Scientist: Our starting design is an antibody Fv against a MarR family transcriptional regulator.

Target: MNNETVSAEPQDGRDPFDDTLHRVLRLANHLNAPFATYLAHGYDISINEFRLLMLIGRHPRCASHELAEITGVNPMSISRAVAALQKHGRVTAARDPANKKRKPLVLTPEGERLYHAMRPQVDKVATYLVSRLGAEEVETLNRYLDVLVDTLQATDEEGQSLFLSFTRPE

Starting design: VH: EVQLLESGGGLVQPGGSLRLSCAVSGIRIRYYAMNWVRQAPGKGLEWIGIIEIFGSADYATWAKGRFTISRDNSKNTVYLQMNSLRAEDTAVYYCARNGYGGSSYNHLDLWGQGTLVTVSS VL: DIQMTQSPSSVSASVGDRVTITCQSSPSLYISYVSWYQQKPGKAPKLLIYETSKLQSGVPSRFSGSGSGTDFTLTISSLQPEDFATYYCGGYDAAEGYFTFGGGTKVEIK

Structure prediction before any mutation:
């Protein structure tokens, strides 16, 4: 008799840390392609432009290299998306008087129009994603996610990635 | 629970300098832009400036040159350096977090208690 | 810099009244977003409304915001005793990186 008040036990051979990595990658995949493609087609904007438009809208006055750090995305891909957004009149470089070499990115009026047109759907997805969690659970989850990102970004005293050093093939 | 706690206020003479601190607990400030706002006694709120997550800052026009905002993510702390202080700088000084997940544009969703700075001979 | 002209500077009202506060930006904001704050004596300000009309978590639904272009409004649909406070609007210009508050509106017991 399999009166299942108990989950299948044991889940032999599963390392809970491997489970975490797999779950994060699976979550990212489920979020990434279908949602972004749907919105991009609806507003005649490429997927890469959509992602970066939403990122710049959320973090105005960040430079391209800072956006690459936030996202973990290849800097060349960020540069191409920025160039495309600039070509289409959606993004422009603002002035940074404190560092004239830094090029903070902001949305143009057209970029702002697109951002605000798409934001309600993005907000619905964000709300739905955590809709089965309580506020305290969401807060705890975000804290744990921050720790994981910090771990990946950790460096030694010489600025070398601890993640890459630890994981480098022998 | 997230808390912002300003400190370093007090009495300072005109022409003097003072550094305020905003110690943050419950979140890591590296993911948030942070603001300073002041309020003179009996007066309204006055935005001083913002420091972005990567350390660049923007200021109200009246604050440029005299006030500098900095952050130390390892200490989870934001600073306001005030130089060449004047009597009109007497105010309560607040730090405030820029809201995450809301507008890309500055909205101050969490505030500290404030610290009083008095500039008087 | 942006100027946020807030009116009235004060209003006398009774519990249950509808209170309307306005804020006007000059020059026009490139993005028509404002935020609204409540402040009680001796306390730090508290965010009520962001992005012109979105209610901050934990804020009662009697508070609402609206507006576009240069004209923005905070409405308290039925004033409660705890709503007697000073209210500020705030506007942001991302191109220049400036934020500014309105002059404030004190809501007082009639």
């Amino acid at each position: 008799m399999n009166n299942e008040t108990v989950s299948a036990e044991p889940q032999d051979g599963r390392d809970p840390f491997d489970d975490t990595l797999h779950r994060v990658l699976r979550l990212a995949n489920h979020l990434n392609a279908p949602f972004a493609t749907y919105l991009a087609h609806g507003y005649d904007i490429s997927i890469n432009e959509f992602r970066l438009l939403m990122l710049i809208g959320r973090h105005p006055r960040c430079a391209s290299h800072e956006l690459a750090e936030i996202t973990g995305v290849n800097p060349m891909s960020i540069s191409r998306a920025v160039a495309a957004l600039q070509k289409h009149g959606r993004v422009t470089a603002a002035r940074d008087p404190a560092n004239k070499k830094r090029k903070p990115l902001v949305l143009t009026p057209e970029g702002e129009r697109l951002y605000h047109a798409m934001r309600p759907q993005v907000d619905k997805v964000a709300t739905y994603l955590v809709s089965r969690l309580g506020a305290e659970e969401v807060e705890t989850l975000n804290r744990y996610l921050d720790v994981l990102v910090d771990t990946l970004q950790a460096t030694d005293e010489e600025g070398q990635s601890l993640f890459l050093s630890f994981t480098r093939p022998e | 629970e997230v808390q912002l706690l300003e400190s370093g206020g007090g009495l300072v003479q005109p022409g003097g300098s003072l550094r305020l601190s905003c110690a943050v607990s419950g979140i890591r400030i590296r993911y948030y832009a942070m603001n300073w706002v002041r309020q003179a006694p009996g007066k309204g709120l006055e935005w001083i400036g913002i420091i972005e997550i990567f350390g660049s800052a923007d200021y109200a026009t009246w604050a440029k040159g005299r006030f500098t905002i900095s952050r130390d993510n390892s200490k989870n702390t934001v600073y306001l350096q005030m130089n060449s202080l004047r009597a009109e700088d007497t105010a309560v000084y607040y730090c405030a977090r820029n809201g995450y997940g809301g507008s890309s544009y500055n909205h101050l969703d969490l505030w500290g208690q404030g610290t009083l700075v008095t500039v008087s001979s | 810099d942006i100027q946020m002209t807030q009116s009235p500077s004060s209003v006398s009202a009774s519990v249950g009244d509808r209170v309307t506060i306005t804020c006007q930006s000059s020059p026009s904001l490139y993005i028509s977003y404002v935020s609204w704050y409540q402040q009680k004596p001796g306390k730090a300000p508290k965010l009520l409304i962001y992005e012109t009309s979105k209610l901050q978590s934990g804020v009662p639904s009697r508070f609402s915001g609206s507006g576009s272009g240069t004209d923005f409004t905070l409405t308290i649909s039925s004033l409660q005793p705890e709503d007697f406070a000073t209210y500020y609007c705030g506007g942001y210009d991302a191109a220049e990186g400036y934020f500014t508050f309105g002059g404030g509106t004190k809501v007082e017991i009639k």

Numbering runs sequentially along each chain; antibody residues are marked VH or VL, and the rest are the target's. How does it sit?

Colleague: VH Arg28 and VH Arg30 pair with Asp150, VH Phe54 lies against Cys62, Glu66 and Ile70, and VH Asp58 pairs with Arg61. The third VH loop covers Gly57 to Pro60, while VL reaches Arg61, Pro109, Glu112, His116 and Arg119. These structures are computed, and every verdict on binding is a prediction from a modeled interface, not a measurement.

Scientist: The opening round puts asparagine in place of VH Ser56, which hydrogen-bonds to Arg102, and isoleucine in place of VL Ala95, whose backbone bonds to Arg61. What happens?

Colleague: Predicted affinity rises sharply, making this the incumbent, our best so far. VH Asn56 bonds to Glu66 and rests against Arg102. VL Ile95 keeps its backbone bond, adds one to Arg95 and packs against target Ala94. Both longer side chains plausibly fill space, though their contributions can't be separated.

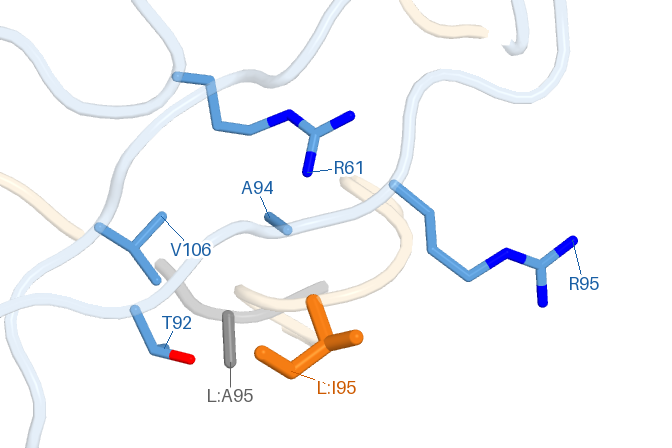
Isoleucine in place of VL Ala95 near target Arg61, Ala94 and Arg95, with the old side chain gray, the new orange and target residues blue. Throughout, dashed lines are the polar contacts of just the one model drawn; some don't hold up in repeat predictions, and the text doesn't count them.

Scientist: What about leucine in place of both VH Phe54, on its Cys62 patch, and VH Gly102, whose backbone bonds to Tyr115?

Colleague: The pair is expected to reduce affinity. VH Leu54 keeps Glu66 and Ile70 but loses Cys62, and VH Leu102 only grazes Tyr115. The patch may prefer a ring, or the loop may need glycine's flexibility.

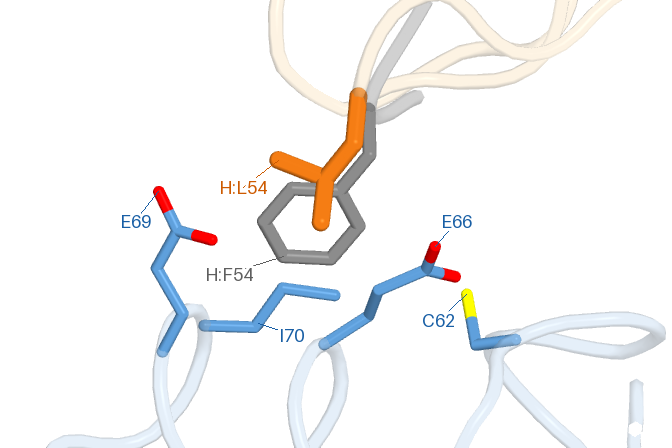
Leucine in place of VH Phe54, beside Cys62, Glu66 and Ile70.

Scientist: And glutamate in place of VH Asn56, Glu66's partner, with arginine in place of VL Tyr92, which brushes Arg61?

Colleague: Predicted affinity falls steeply. No reliable pose emerges, so contacts can't explain it. Repulsion is plausible, since each replacement puts a charge near a like one.

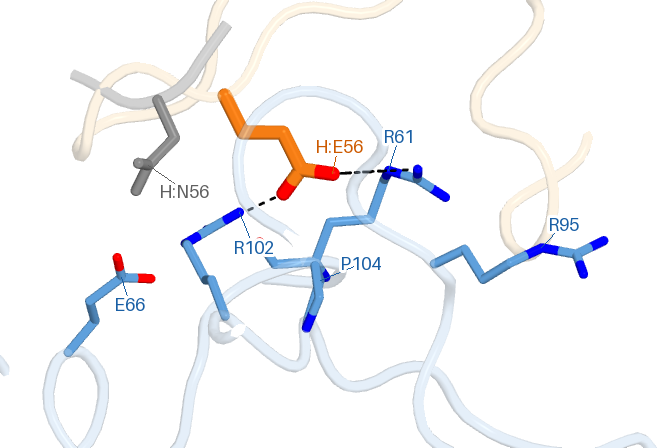
Glutamate in place of VH Asn56, with Arg61, Glu66 and Arg102.

Scientist: Take tyrosine in place of VH Ser103, which grazes Gly57 and Glu112; phenylalanine in place of VL Tyr30, against Thr92, Thr108 and Pro109; and methionine in place of VL Ile95, against target Ala94.

Colleague: Together they are predicted to diminish binding. VH Tyr103 reaches Leu107, but VL Phe30 loses Pro109, VL Met95 loses the Arg61 bond, and VH Ser104 slips from Gly57 and Pro60. Perhaps the bulky tyrosine displaces its loop.

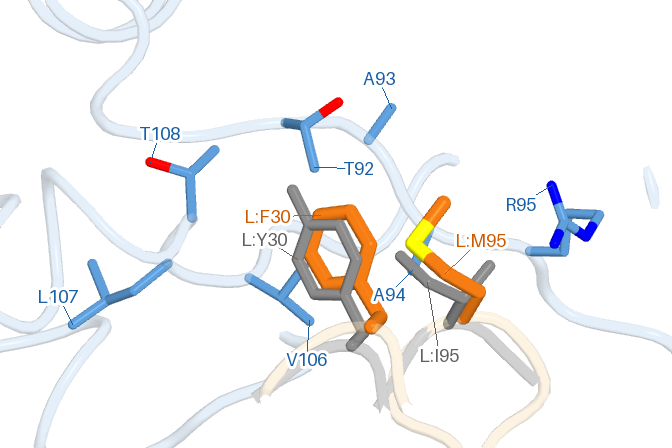
Methionine in place of VL Ile95 and phenylalanine in place of VL Tyr30, near target Thr92, Ala94, Arg95 and Thr108.

Scientist: Suppose phenylalanine in place of VL Tyr30 comes with aspartate in place of VH Tyr100, which lies on Arg58 and His59, and glutamate in place of VL Tyr98, which skims Pro97?

Colleague: Predicted affinity rises, and all three carry forward. VH Asp100 makes a backbone bond with Arg119, VL Phe30 retains the tyrosine's contacts, and VL Glu98 has no steady partner. VH Ser103 gains Glu112 and Tyr115. An acid may suit the neighborhood of Arg58 and Arg119.

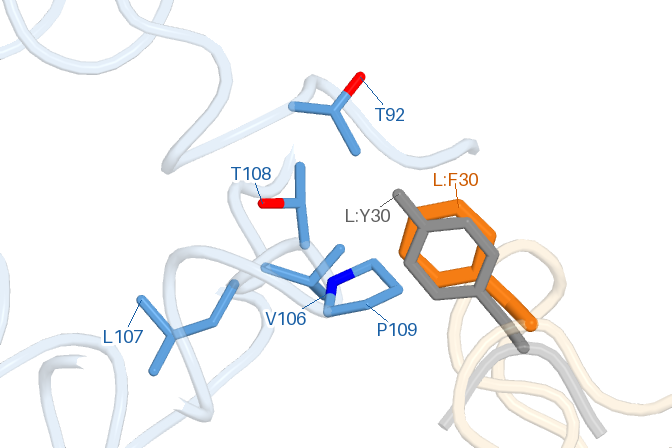
Phenylalanine in place of VL Tyr30, beside Thr92, Thr108 and Pro109.

Scientist: How about lysine in place of VH Arg30, now paired with Asp146 and Asp150, and glutamate in place of VL Leu29, which has no stable contact?

Colleague: That is expected to reduce affinity. VH Lys30 holds only Asp150, VL Glu29 hardly reaches Pro109, and VH Asp100 loses Arg119. Arginine's broad charged tip may span the aspartates better.

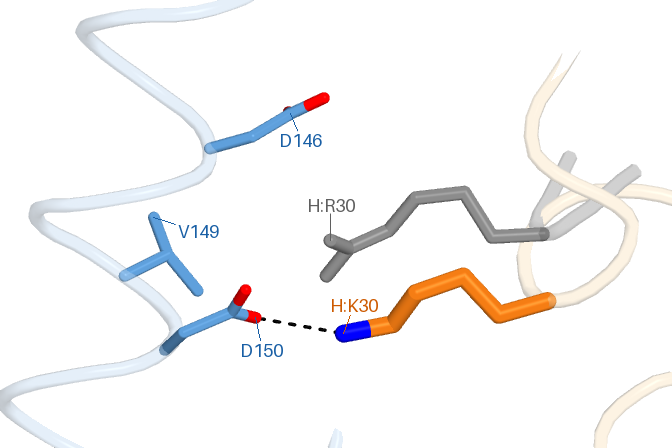
Lysine in place of VH Arg30, near Asp146 and Asp150.

Scientist: Consider glutamate in place of VH Asp58, Arg61's partner, and aspartate in place of VH Ser104, bonded to Gly57 and Glu112.

Colleague: They are predicted to diminish binding greatly. VH Glu58 preserves the salt bridge, but VH Asp104 trades its bonds for contact with Pro60 and sits near Glu112. Repulsion between those acids is the likelier cause.

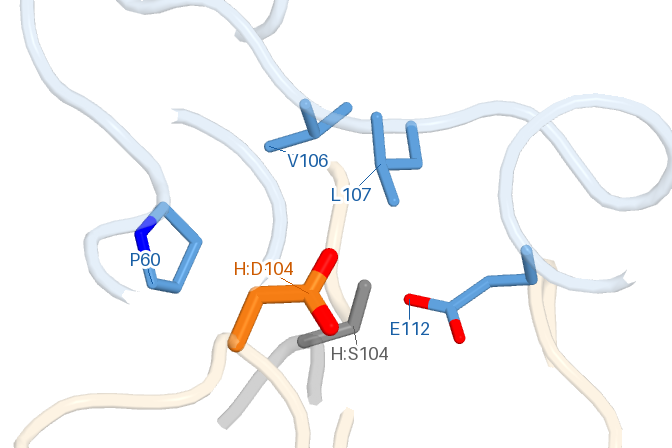
Aspartate in place of VH Ser104, near Pro60 and Glu112.

Scientist: What of leucine in place of VL Glu51, hydrogen-bonded to His116, and aspartate in place of VL Tyr92, at the edge of Arg61?

Colleague: Predicted affinity falls a long way. VL Leu51 touches His116 but can't hydrogen-bond, VL Lys54 loses its bond there too, and VL Asp92 finds no partner. His116 may want polar neighbors, or the missing ring may matter.

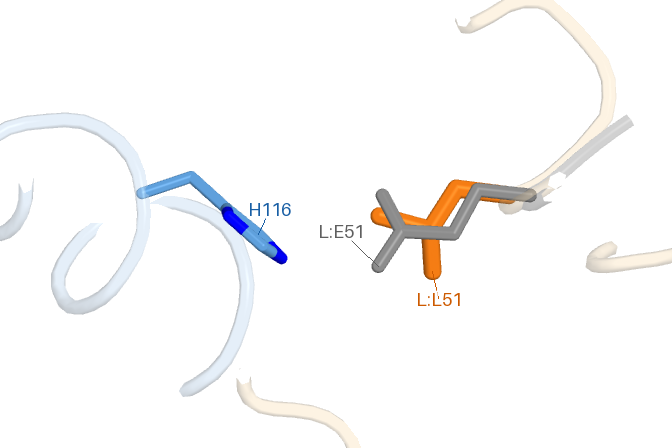
Leucine in place of VL Glu51, beside His116.

Scientist: And phenylalanine in place of VH Tyr31, bonded to Asp146, with valine in place of VH Tyr105, resting on Pro60?

Colleague: Predicted affinity falls. VH Phe31 still touches Asp146 but lacks the bonding hydroxyl, and VH Val105 leaves Pro60, merely grazing Glu112. Either loss could be responsible.

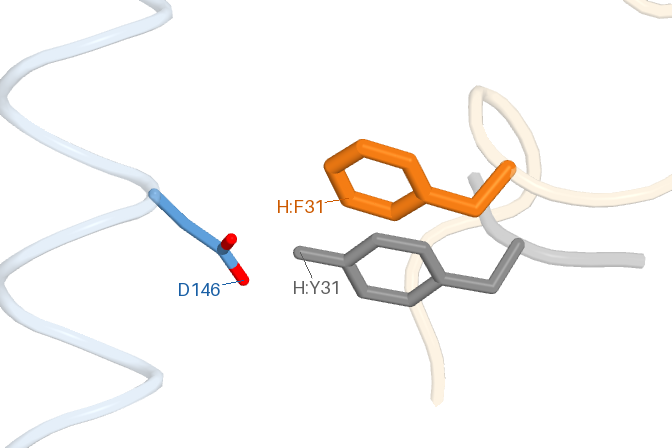
Phenylalanine in place of VH Tyr31, beside Asp146.

Scientist: Try glycine in place of VH Asp58, paired with Arg61, and tyrosine in place of VH Asp100, bonded to Arg119.

Colleague: This is expected to reduce affinity. VH Gly58 makes no lasting contact, though VH Glu52 takes over Arg61. VH Tyr100 leans on Arg58 and gives up Arg119. Removing acids from this basic surface probably costs attraction.

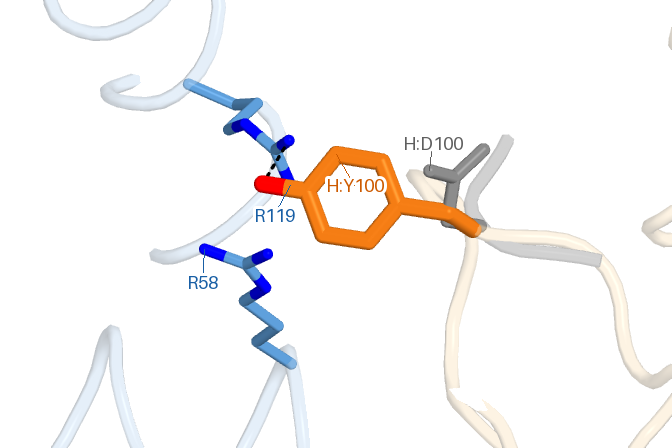
Tyrosine in place of VH Asp100, with Arg58 and Arg119.

Scientist: What if lysine in place of VH Arg30, on its aspartates, and glutamate in place of the unengaged VL Leu29 join glutamate in place of VH Gly101, which skims Arg119?

Colleague: The combination is predicted to diminish binding. VH Lys30 gains Gln153 but again misses Asp146, and VH Glu101 finds no partner. VL Glu29 meets Pro109 while VL Phe30 leaves it. The repeated pair looks suspect, though neither member is tested alone.

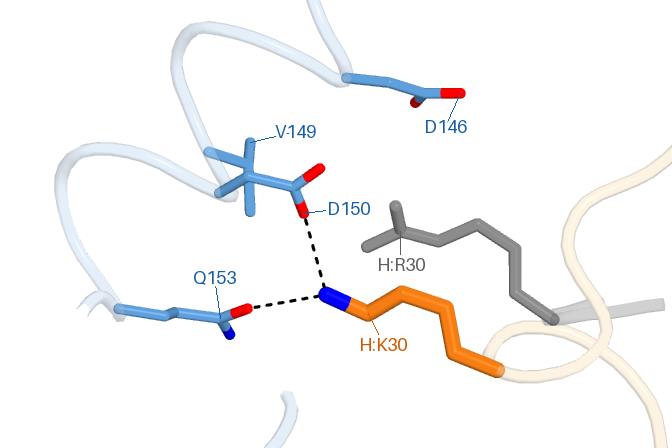
Lysine in place of VH Arg30, with Asp146, Asp150 and Gln153.

Scientist: Now arginine in place of VH His107, without steady contacts; phenylalanine in place of VL Tyr92, grazing Arg61; and lysine in place of VL Ala94, backbone-bonded to Arg61?

Colleague: Predicted affinity holds about level, so the incumbent stays. VL Lys94 adds Val106 and a salt bridge to Glu112, VL Phe92 packs against Arg61, and VH Arg107 stays unengaged. Lost bonds to Arg119 and Gly57 may offset the gains.

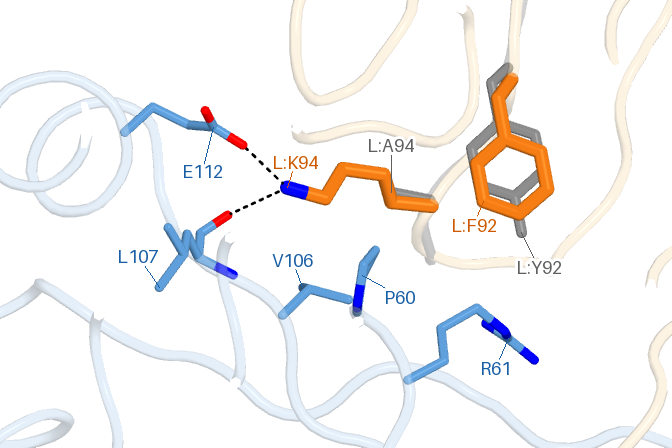
Lysine in place of VL Ala94 and phenylalanine in place of VL Tyr92, near Arg61, Val106 and Glu112.

Scientist: And tyrosine in place of VH Phe54, on Glu66 and Ile70, with methionine in place of VL Ile95, on Arg61, target Ala94 and Arg95?

Colleague: Expected affinity is essentially unchanged, and neither is kept. VH Tyr54 adds His59 and Cys62, while VL Met95 loses Arg95. Both seem tolerated, or their effects cancel.

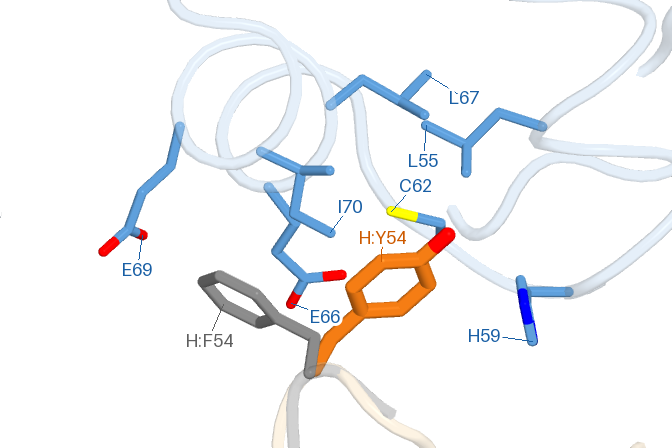
Tyrosine in place of VH Phe54, among His59, Cys62, Glu66 and Ile70.

Scientist: What about serine in place of VH Glu52, which just reaches Pro60, and arginine in place of VL Ala94, backbone-bonded to Arg61?

Colleague: These are expected to enhance affinity, and both stay. VL Arg94 keeps that bond, lies against Val106, pairs with Glu112 and bonds to the Leu107 backbone, which lysine did not. VH Ser52 has no steady contact. Arginine's extra bonding may explain the gain, though the serine could contribute.

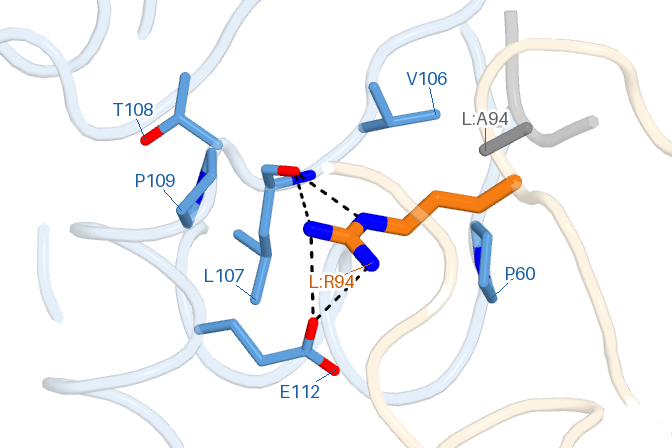
Arginine in place of VL Ala94, beside Val106, Leu107 and Glu112.

Scientist: Which design is best overall?

Colleague: This one, with predicted affinity far above the start. It carries VH Ser52, Asn56 and Asp100, and VL Phe30, Arg94, Ile95 and Glu98.

Final design: VH: EVQLLESGGGLVQPGGSLRLSCAVSGIRIRYYAMNWVRQAPGKGLEWIGIISIFGNADYATWAKGRFTISRDNSKNTVYLQMNSLRAEDTAVYYCARNGDGGSSYNHLDLWGQGTLVTVSS VL: DIQMTQSPSSVSASVGDRVTITCQSSPSLFISYVSWYQQKPGKAPKLLIYETSKLQSGVPSRFSGSGSGTDFTLTISSLQPEDFATYYCGGYDRIEGEFTFGGGTKVEIK

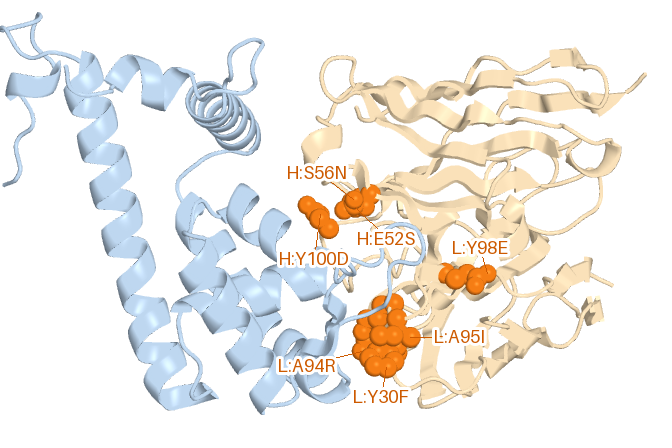
The whole final complex, target pale blue and binder pale orange, with side chains that differ from the start as orange spheres.

Scientist: So what does this target want?

Colleague: The replacements came in groups, so single positions remain inferences. The predictions favor matched charges: VH Arg28 and VH Arg30 at Asp146 and Asp150, VL Arg94 at Glu112, VH Asp58 at Arg61, and VH Asp100, which ends up paired with Arg58. They favor rings at VH 54, VH 105, VL 30 and VL 92, and a hydrophobic side chain at VL 95. Hydrogen bonds come from VH Tyr31, VH Asn56 and the small serines at VH 103 and 104. They argue against acids at VH 56 or 104, facing target glutamates, against charge at VL 92, and against stripping polar partners from His116.